Our target is a DUF4878 domain-containing protein from Chitinophagaceae: MRTLFIVLLMSTIIATGCNSSPKDPQSDPKALAEAIFAAAKSGNYSTLPALIAADADGDSKMIAQAASDQNIQTEFKKHFEKGKVSGEPVVNGDAASVNILFGPDGTKEETFEMVKKDGKWYLHSF

Our starting binder is a nanobody, numbered sequentially rather than by an antibody scheme: EVQLVESGGRLVRTGGSLRLSCAASGRDVEKYVLGWFRQAPGKEREVVAAITPQLLTAWHADFVKGRFTISRDNAKNTVYLQMNSLKPEDTAVYYCAAKRQDSRDPNAPIYWGQGTQVTVSS

Here is the predicted structure of the unmutated complex.
Amino acid sequence: MRTLFIVLLMSTIIATGCNSSPKDPQSDPKALAEAIFAAAKSGNYSTLPALIAADADGDSKMIAQAASDQNIQTEFKKHFEKGKVSGEPVVNGDAASVNILFGPDGTKEETFEMVKKDGKWYLHSF
Amino acid sequence: EVQLVESGGRLVRTGGSLRLSCAASGRDVEKYVLGWFRQAPGKEREVVAAITPQLLTAWHADFVKGRFTISRDNAKNTVYLQMNSLKPEDTAVYYCAAKRQDSRDPNAPIYWGQGTQVTVSS
């Protein structure tokens, strides 16, 4: 109960956007990571909820909330606008890991963990 | 296993301020959501605030909005609760809590501290 409560408080949005079109950023892990960074650079936050797994961790779910919350938009842009993929994705079945650099100065090392569901990649955790 | 040790609870006057600290230690503790809960006598334990490990995104319960601020120092693995404008209703044992953010298991454990008593006198 208390565990679910902490996680549930961070989970307010289910991503249901249109993500079946050609050149879908959810077609491969690198494209997904790059789409997240591109949204931070361009300010096109409305695309983010569709990219995030429904069972994603708290930080990943906060990315989805940038579509509807200006304070979260500010934090998202700050951490991701200088972001880039570092190296090649590692894919194992329906799971993938993408090494990234991000953060306000673009130097923080981290790994996006992604899951594939129904043929589409989603951010799960970092 | 994660261990959590709270400190800073004490008696303060109504309108006063207090800062609670919680030192977290253990494997991969930097991957955990950290939070504060409280339990007043005769009441159920309730969430006060939580903060994510990577983006440091904070959530605060409505009953403390504008008065309490959670913050986190990942270099020290420590979470804080700054409590301002304290009211007698804030009297409670305050607990630090941690849950691994990247767990896909809904039954993954919450780790709890021992609690620290905050008493707000009128």

The site centres on the target's Asp57, Gly58 and Asp59, with Met62, His79, Phe80, Lys108, Glu110 and Phe126 around them. The nanobody reaches it with two loops, CDR2 and CDR3. Every structure here is computed, and every effect on binding is a prediction rather than a measurement.

## Trial 1: Position 101

The glutamine 101 to leucine mutation compromises predicted affinity relative to the start. The binder's Gln101, in CDR3, hydrogen-bonds to the target's Asp57 and Asp59 and to the backbone of Gly58 and Asp59. A leucine side chain cannot make those bonds, which may be why this variant finds no reliable placement.

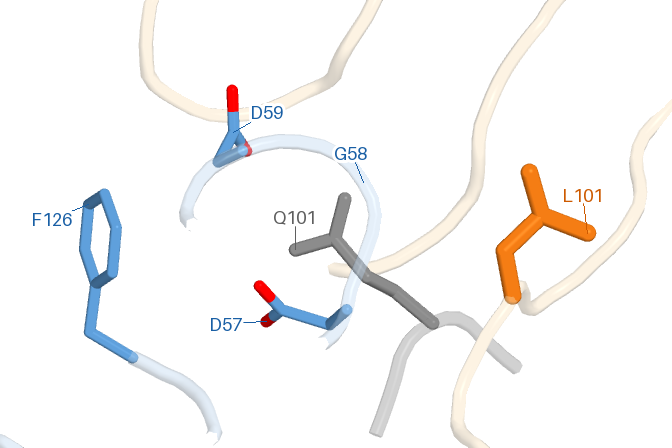
Glutamine 101 (gray) to leucine (orange), with target residues Asp57, Gly58, Asp59 and Phe126 in blue. Only one of the repeated predictions is pictured each time, with dashes for its possible hydrogen bonds; the text counts only contacts that most of the models share.

## Trial 2: Position 52

Threonine 52 to histidine, in CDR2, is a probable impairment. The threonine rests on the target's Gly58 and hydrogen-bonds to Asp59. With histidine there is no convincing complex, perhaps because a rigid, polar ring fits poorly against this helix. The start remains the current lead.

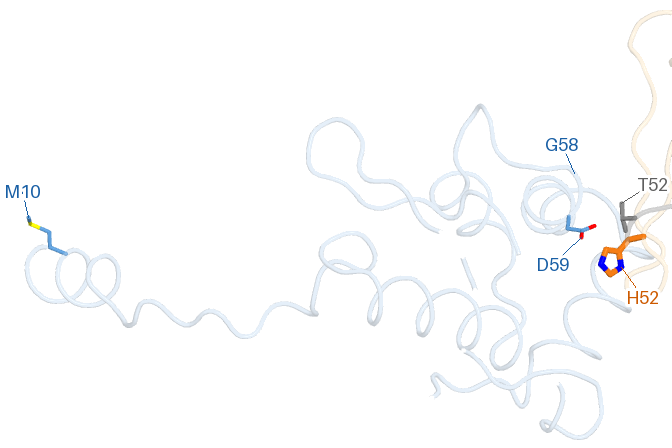
Threonine 52 to histidine, beside the target's Met10, Gly58 and Asp59.

## Trial 3: Position 54

One would expect the glutamine 54 to lysine variant to bind more tightly than the current lead. This CDR2 glutamine hydrogen-bonds to the target's Lys108 and Glu110. With lysine, the binder shifts, giving up the Lys108 bond but forming a salt bridge with Glu110 and a hydrogen bond to the backbone of the target's Phe126. Pairing opposite charges plausibly explains the gain, and we carry Lys54 forward.

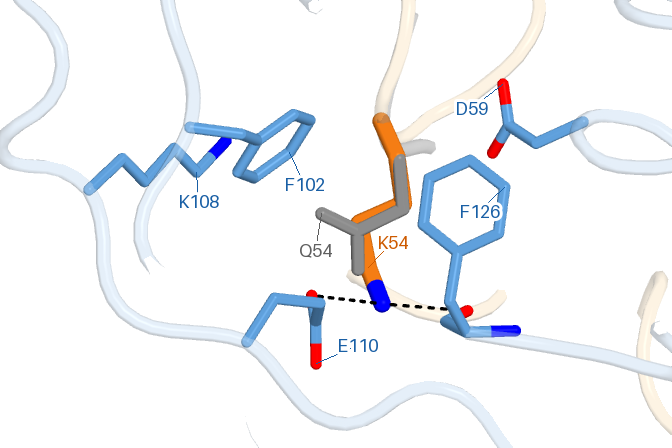
Glutamine 54 to lysine, among the target's Asp59, Lys108, Glu110 and Phe126.

## Trial 4: Position 102

The aspartate 102 to isoleucine mutation lowers modelled affinity. This CDR3 aspartate only grazes the target's Asp57, yet the variant cannot be placed with confidence. The contacts do not explain this result.

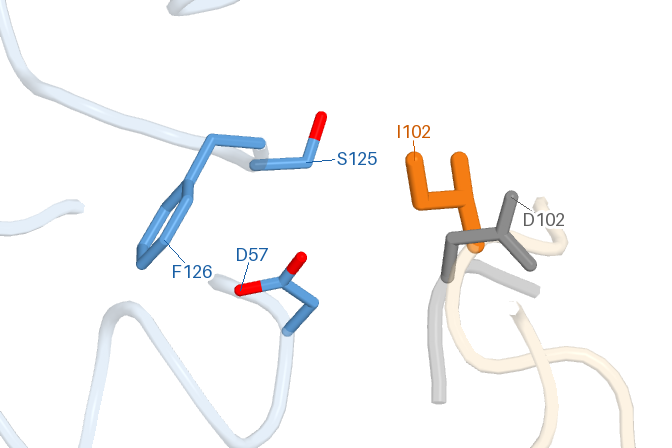
Aspartate 102 to isoleucine, near the target's Asp57, Ser125 and Phe126.

## Trial 5: Position 53

Proline 53 to glycine is a probable setback for binding. The CDR2 proline lies against the target's Asp59, which glycine hardly reaches. The binder's Glu30 gains a salt bridge with the target's Lys108, but the binder's Gln101 loses its bonds to the target backbone. Flexible glycine may loosen a loop that proline holds in shape.

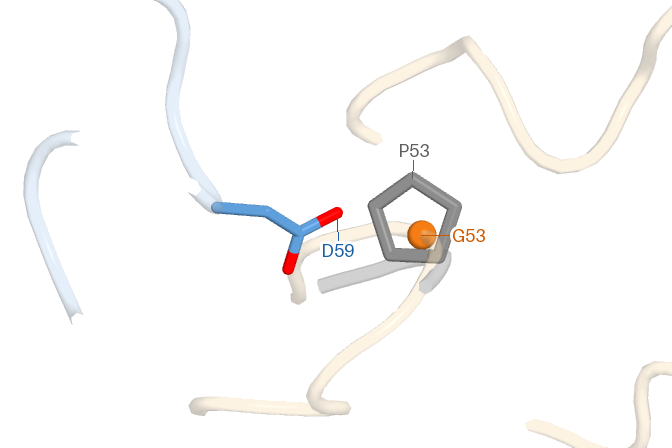
Proline 53 to glycine, next to the target's Asp59.

## Trial 6: Position 52

One would expect tighter binding from threonine 52 to leucine. The hydrogen bond to the target's Asp59 goes, and the binder resettles with leucine against Gly58, Asp59 and Met62, while the binder's Thr57 leaves the target's Ile72. Given the histidine result, nonpolar fit seems to matter more than added bulk. Leu52 joins Lys54 in the current lead.

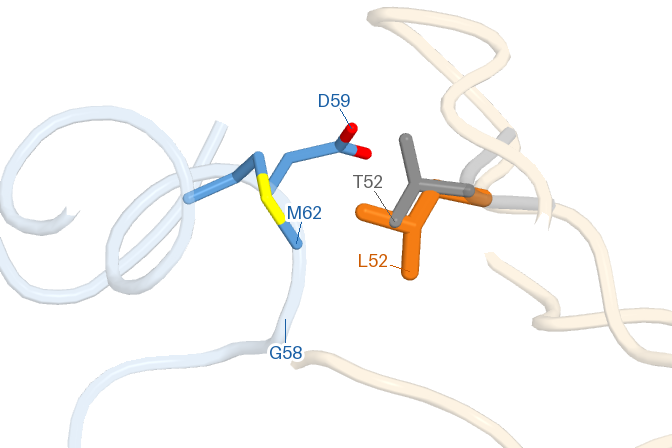
Threonine 52 to leucine, with the target's Gly58, Asp59 and Met62.

## Trial 7: Position 55

The leucine 55 to tyrosine mutation severely compromises predicted affinity. This CDR2 leucine nestles among the target's Asp59, Met62, His79, Phe80 and Phe126, with its backbone hydrogen-bonded to Asp59. Tyrosine yields no dependable binding arrangement, suggesting that the pocket cannot accommodate its ring and hydroxyl.

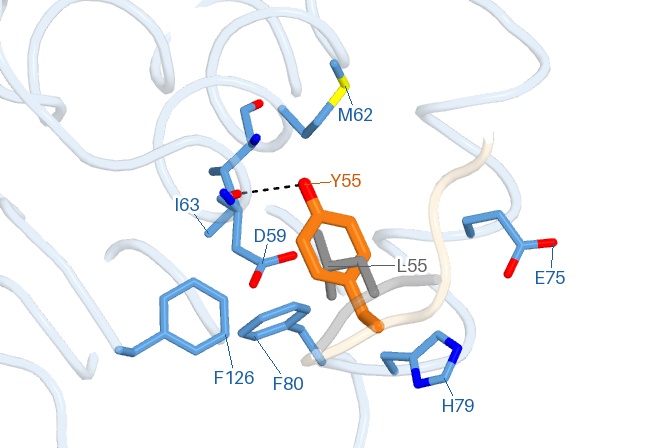
Leucine 55 to tyrosine, among the target's Met62, His79, Phe80 and Phe126.

## Trial 8: Position 55

Leucine 55 to aspartate is a probable impairment, and a large one. No trustworthy complex emerges, so we have only leucine's largely nonpolar surroundings to reason from. Burying a carboxylate there, close to the target's negative Asp59, is likely to be costly.

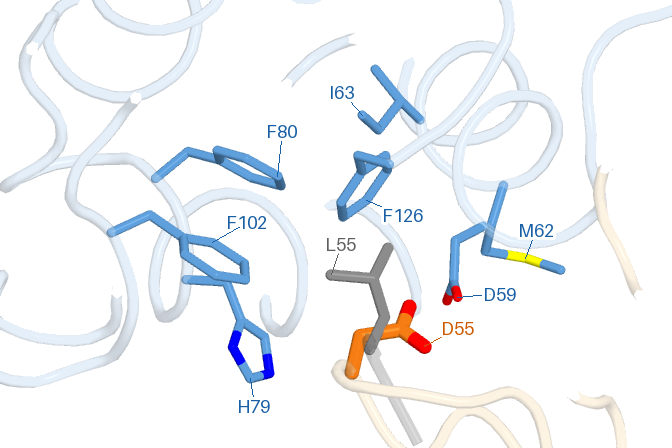
Leucine 55 to aspartate, overlaid on the earlier design's pose, with the target's Asp59, Met62, Phe80 and Phe126.

## Trial 9: Position 55

One would expect the leucine 55 to lysine variant to bind far more weakly than the current lead. It too lacks a credible position on the target. Since both charges fare badly, the trouble is probably stripping water from any charged group to put it beside the target's Phe80 and Phe126.

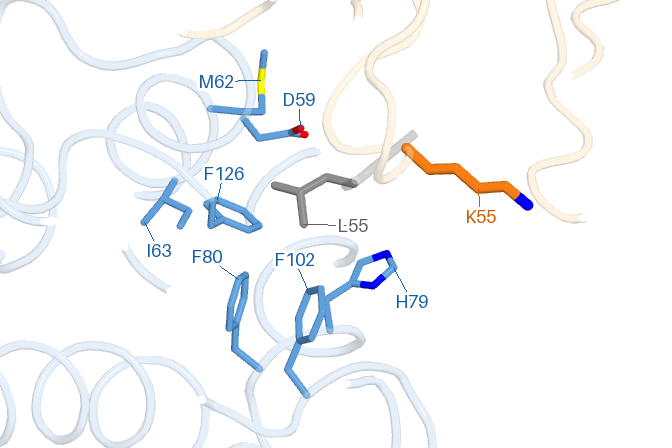
Leucine 55 to lysine, overlaid on the earlier design's pose, with the target's Met62, His79, Phe80 and Phe126.

## Trial 10: Position 54

The lysine 54 to histidine mutation sharply reduces computed affinity. The binder shifts, and histidine touches the target's Phe102 and hydrogen-bonds to Lys108 and Glu110. However, lysine's salt bridge and its bond to the target's Phe126 backbone disappear, and the binder's Leu55 also loses Phe126. A new salt bridge from the binder's Lys31 to Glu110 apparently cannot compensate.

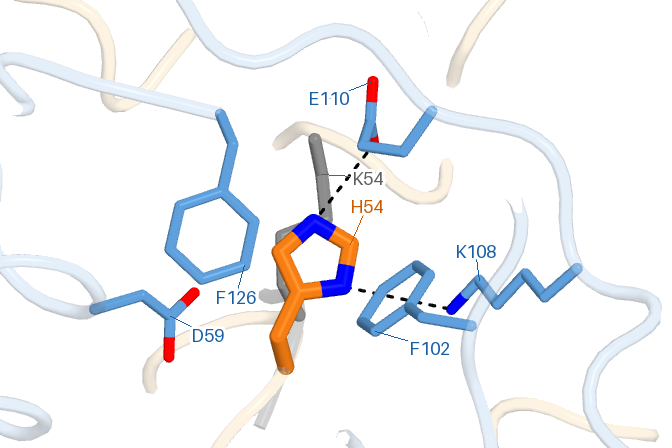
Lysine 54 to histidine, among the target's Phe102, Lys108, Glu110 and Phe126.

## Trial 11: Position 57

Threonine 57 to isoleucine is a probable improvement. Where this CDR2 threonine meets only the target's Met62, isoleucine also reaches Ile72 and Glu75. The larger, nonpolar side chain seems to cover this helical surface better, although the binder's Leu55 loses touch with Met62. The current lead now carries Leu52, Lys54 and Ile57.

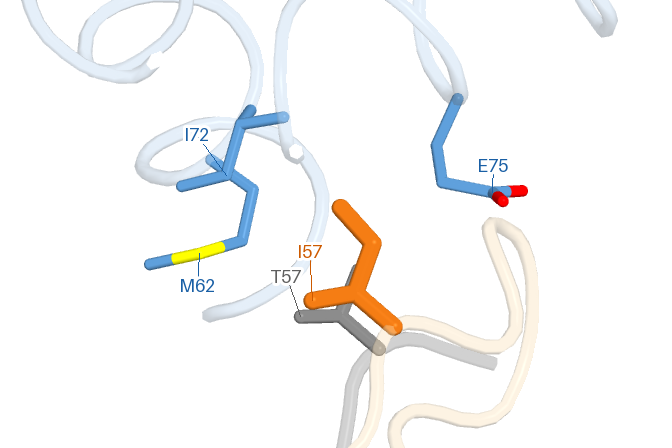
Threonine 57 to isoleucine, with the target's Met62, Ile72 and Glu75.

## Trial 12: Position 57

One would expect much weaker binding from isoleucine 57 to proline. The variant has no well-defined binding mode. Proline probably cannot span the target's Met62, Ile72 and Glu75 as isoleucine does, and its constrained backbone may distort CDR2.

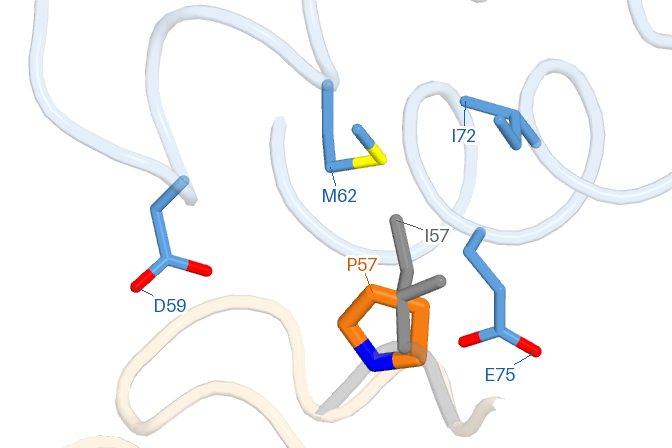
Isoleucine 57 to proline, overlaid on the earlier design's pose, with the target's Met62, Ile72 and Glu75.

## Trial 13: Position 101

The glutamine 101 to tyrosine mutation greatly weakens predicted affinity. The binder moves, and tyrosine lies against the target's Leu9, Asp57 and Gly58, without glutamine's hydrogen bonds to Gly58 and Asp59. Together with the leucine result here, this suggests that packing cannot replace those bonds.

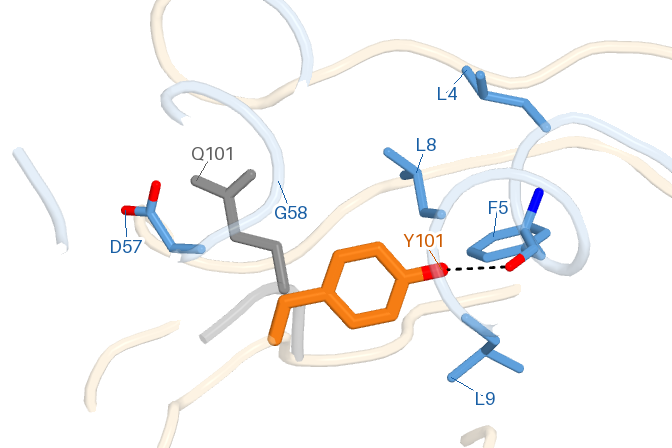
Glutamine 101 to tyrosine, with the old binder overlaid on the new pose, near the target's Leu9, Asp57 and Gly58.

## Trial 14: Position 53

Proline 53 to histidine is probably a major impairment. Proline fits compactly against the target's Asp59, whereas the histidine variant cannot be positioned reliably. Crowding, lost loop rigidity or both could be responsible.

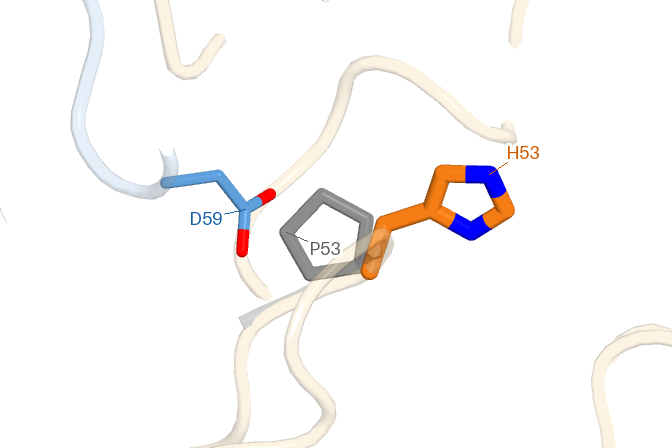
Proline 53 to histidine, overlaid on the earlier design's pose, beside the target's Asp59.

## Trial 15: Position 55

One would expect the leucine 55 to threonine variant to bind far less tightly. Threonine keeps the backbone bond to the target's Asp59, adds a side-chain bond to it and still touches Phe80, but loses His79 and Phe126. The extra bond seems a poor trade for filling the pocket.

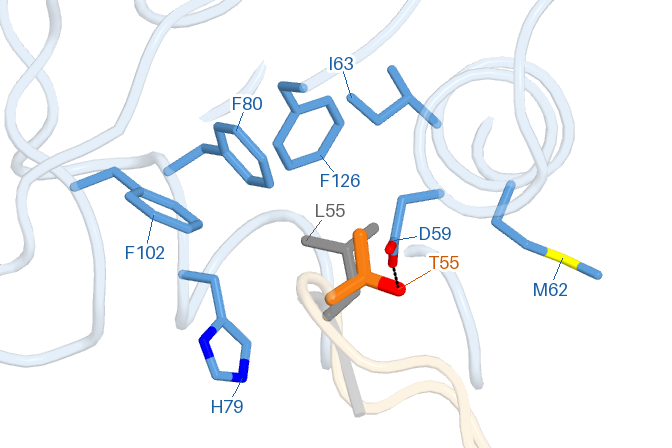
Leucine 55 to threonine, among the target's Asp59, His79, Phe80 and Phe126.

## Trial 16: Position 54

The lysine 54 to histidine mutation, now alongside Ile57, again severely compromises modelled affinity. Histidine hydrogen-bonds to the target's Lys108 and, through its backbone, to His79, but lacks lysine's salt bridge to Glu110 and bond to Phe126. As before, the binder's Lys31 picks up Glu110 and its Leu55 loses Phe126. It appears to matter which position supplies the positive charge.

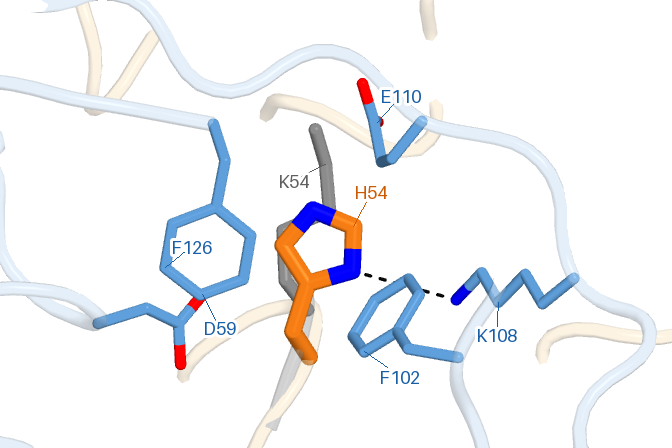
Lysine 54 to histidine, with the target's Asp59, Lys108, Glu110 and Phe126.

## Trial 17: Position 53

Proline 53 to glycine, now alongside Leu52 and Ile57, is a probable heavy loss. Glycine scarcely meets the target's Asp59, and the binder shifts. Its Leu52 leaves the target's Gly58, while its Gln101 loses the target's Asp57 and bonds to Gly58 by backbone instead of side chain. The binder's Glu30 also nears the target's Glu110, a likely repulsion. A new contact between binder Val47 and target Thr3 does not seem to offset this.

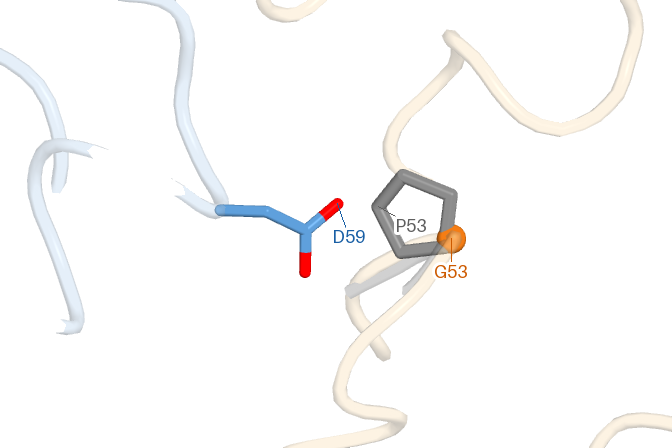
Proline 53 to glycine, with the old binder overlaid on the new pose, beside the target's Asp59.

## What the target wants

The best design overall comes from trial 11 and combines threonine 52 to leucine, glutamine 54 to lysine and threonine 57 to isoleucine. It is predicted to bind far better than the start, with moderate confidence in its modelled interface.

Here is its sequence: EVQLVESGGRLVRTGGSLRLSCAASGRDVEKYVLGWFRQAPGKEREVVAAILPKLLIAWHADFVKGRFTISRDNAKNTVYLQMNSLKPEDTAVYYCAAKRQDSRDPNAPIYWGQGTQVTVSS

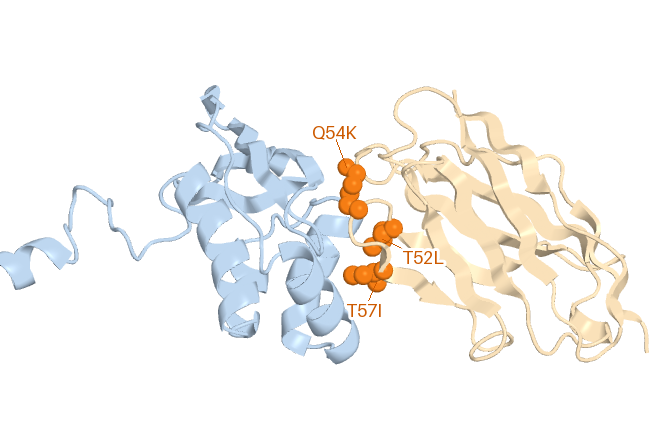
The final complex, with the target pale blue, the binder pale orange and the side chains that differ from the start as orange spheres.

The predictions favor a binder that surrounds the target's Asp59, with CDR2 carrying most of the interface. They favor aliphatic side chains at three binder positions: leucine at 52 against the target's Gly58 and Met62, leucine at 55 among His79, Phe80 and Phe126, and isoleucine at 57 across Met62, Ile72 and Glu75. For polar contacts, they favor lysine at 54 to pair with the target's Glu110, and glutamine at 101 to hydrogen-bond with its Gly58 and Asp59. They also favor keeping the binder's Pro53, probably for loop shape, and Asp102, for reasons that remain unclear.

What they disfavor in the binder is histidine at 52 or 54, glycine or histidine at 53, proline at 57, and trading the hydrogen bonds at 101 for bulk. At position 55, the charged, larger aromatic and smaller polar replacements all bring a large predicted loss.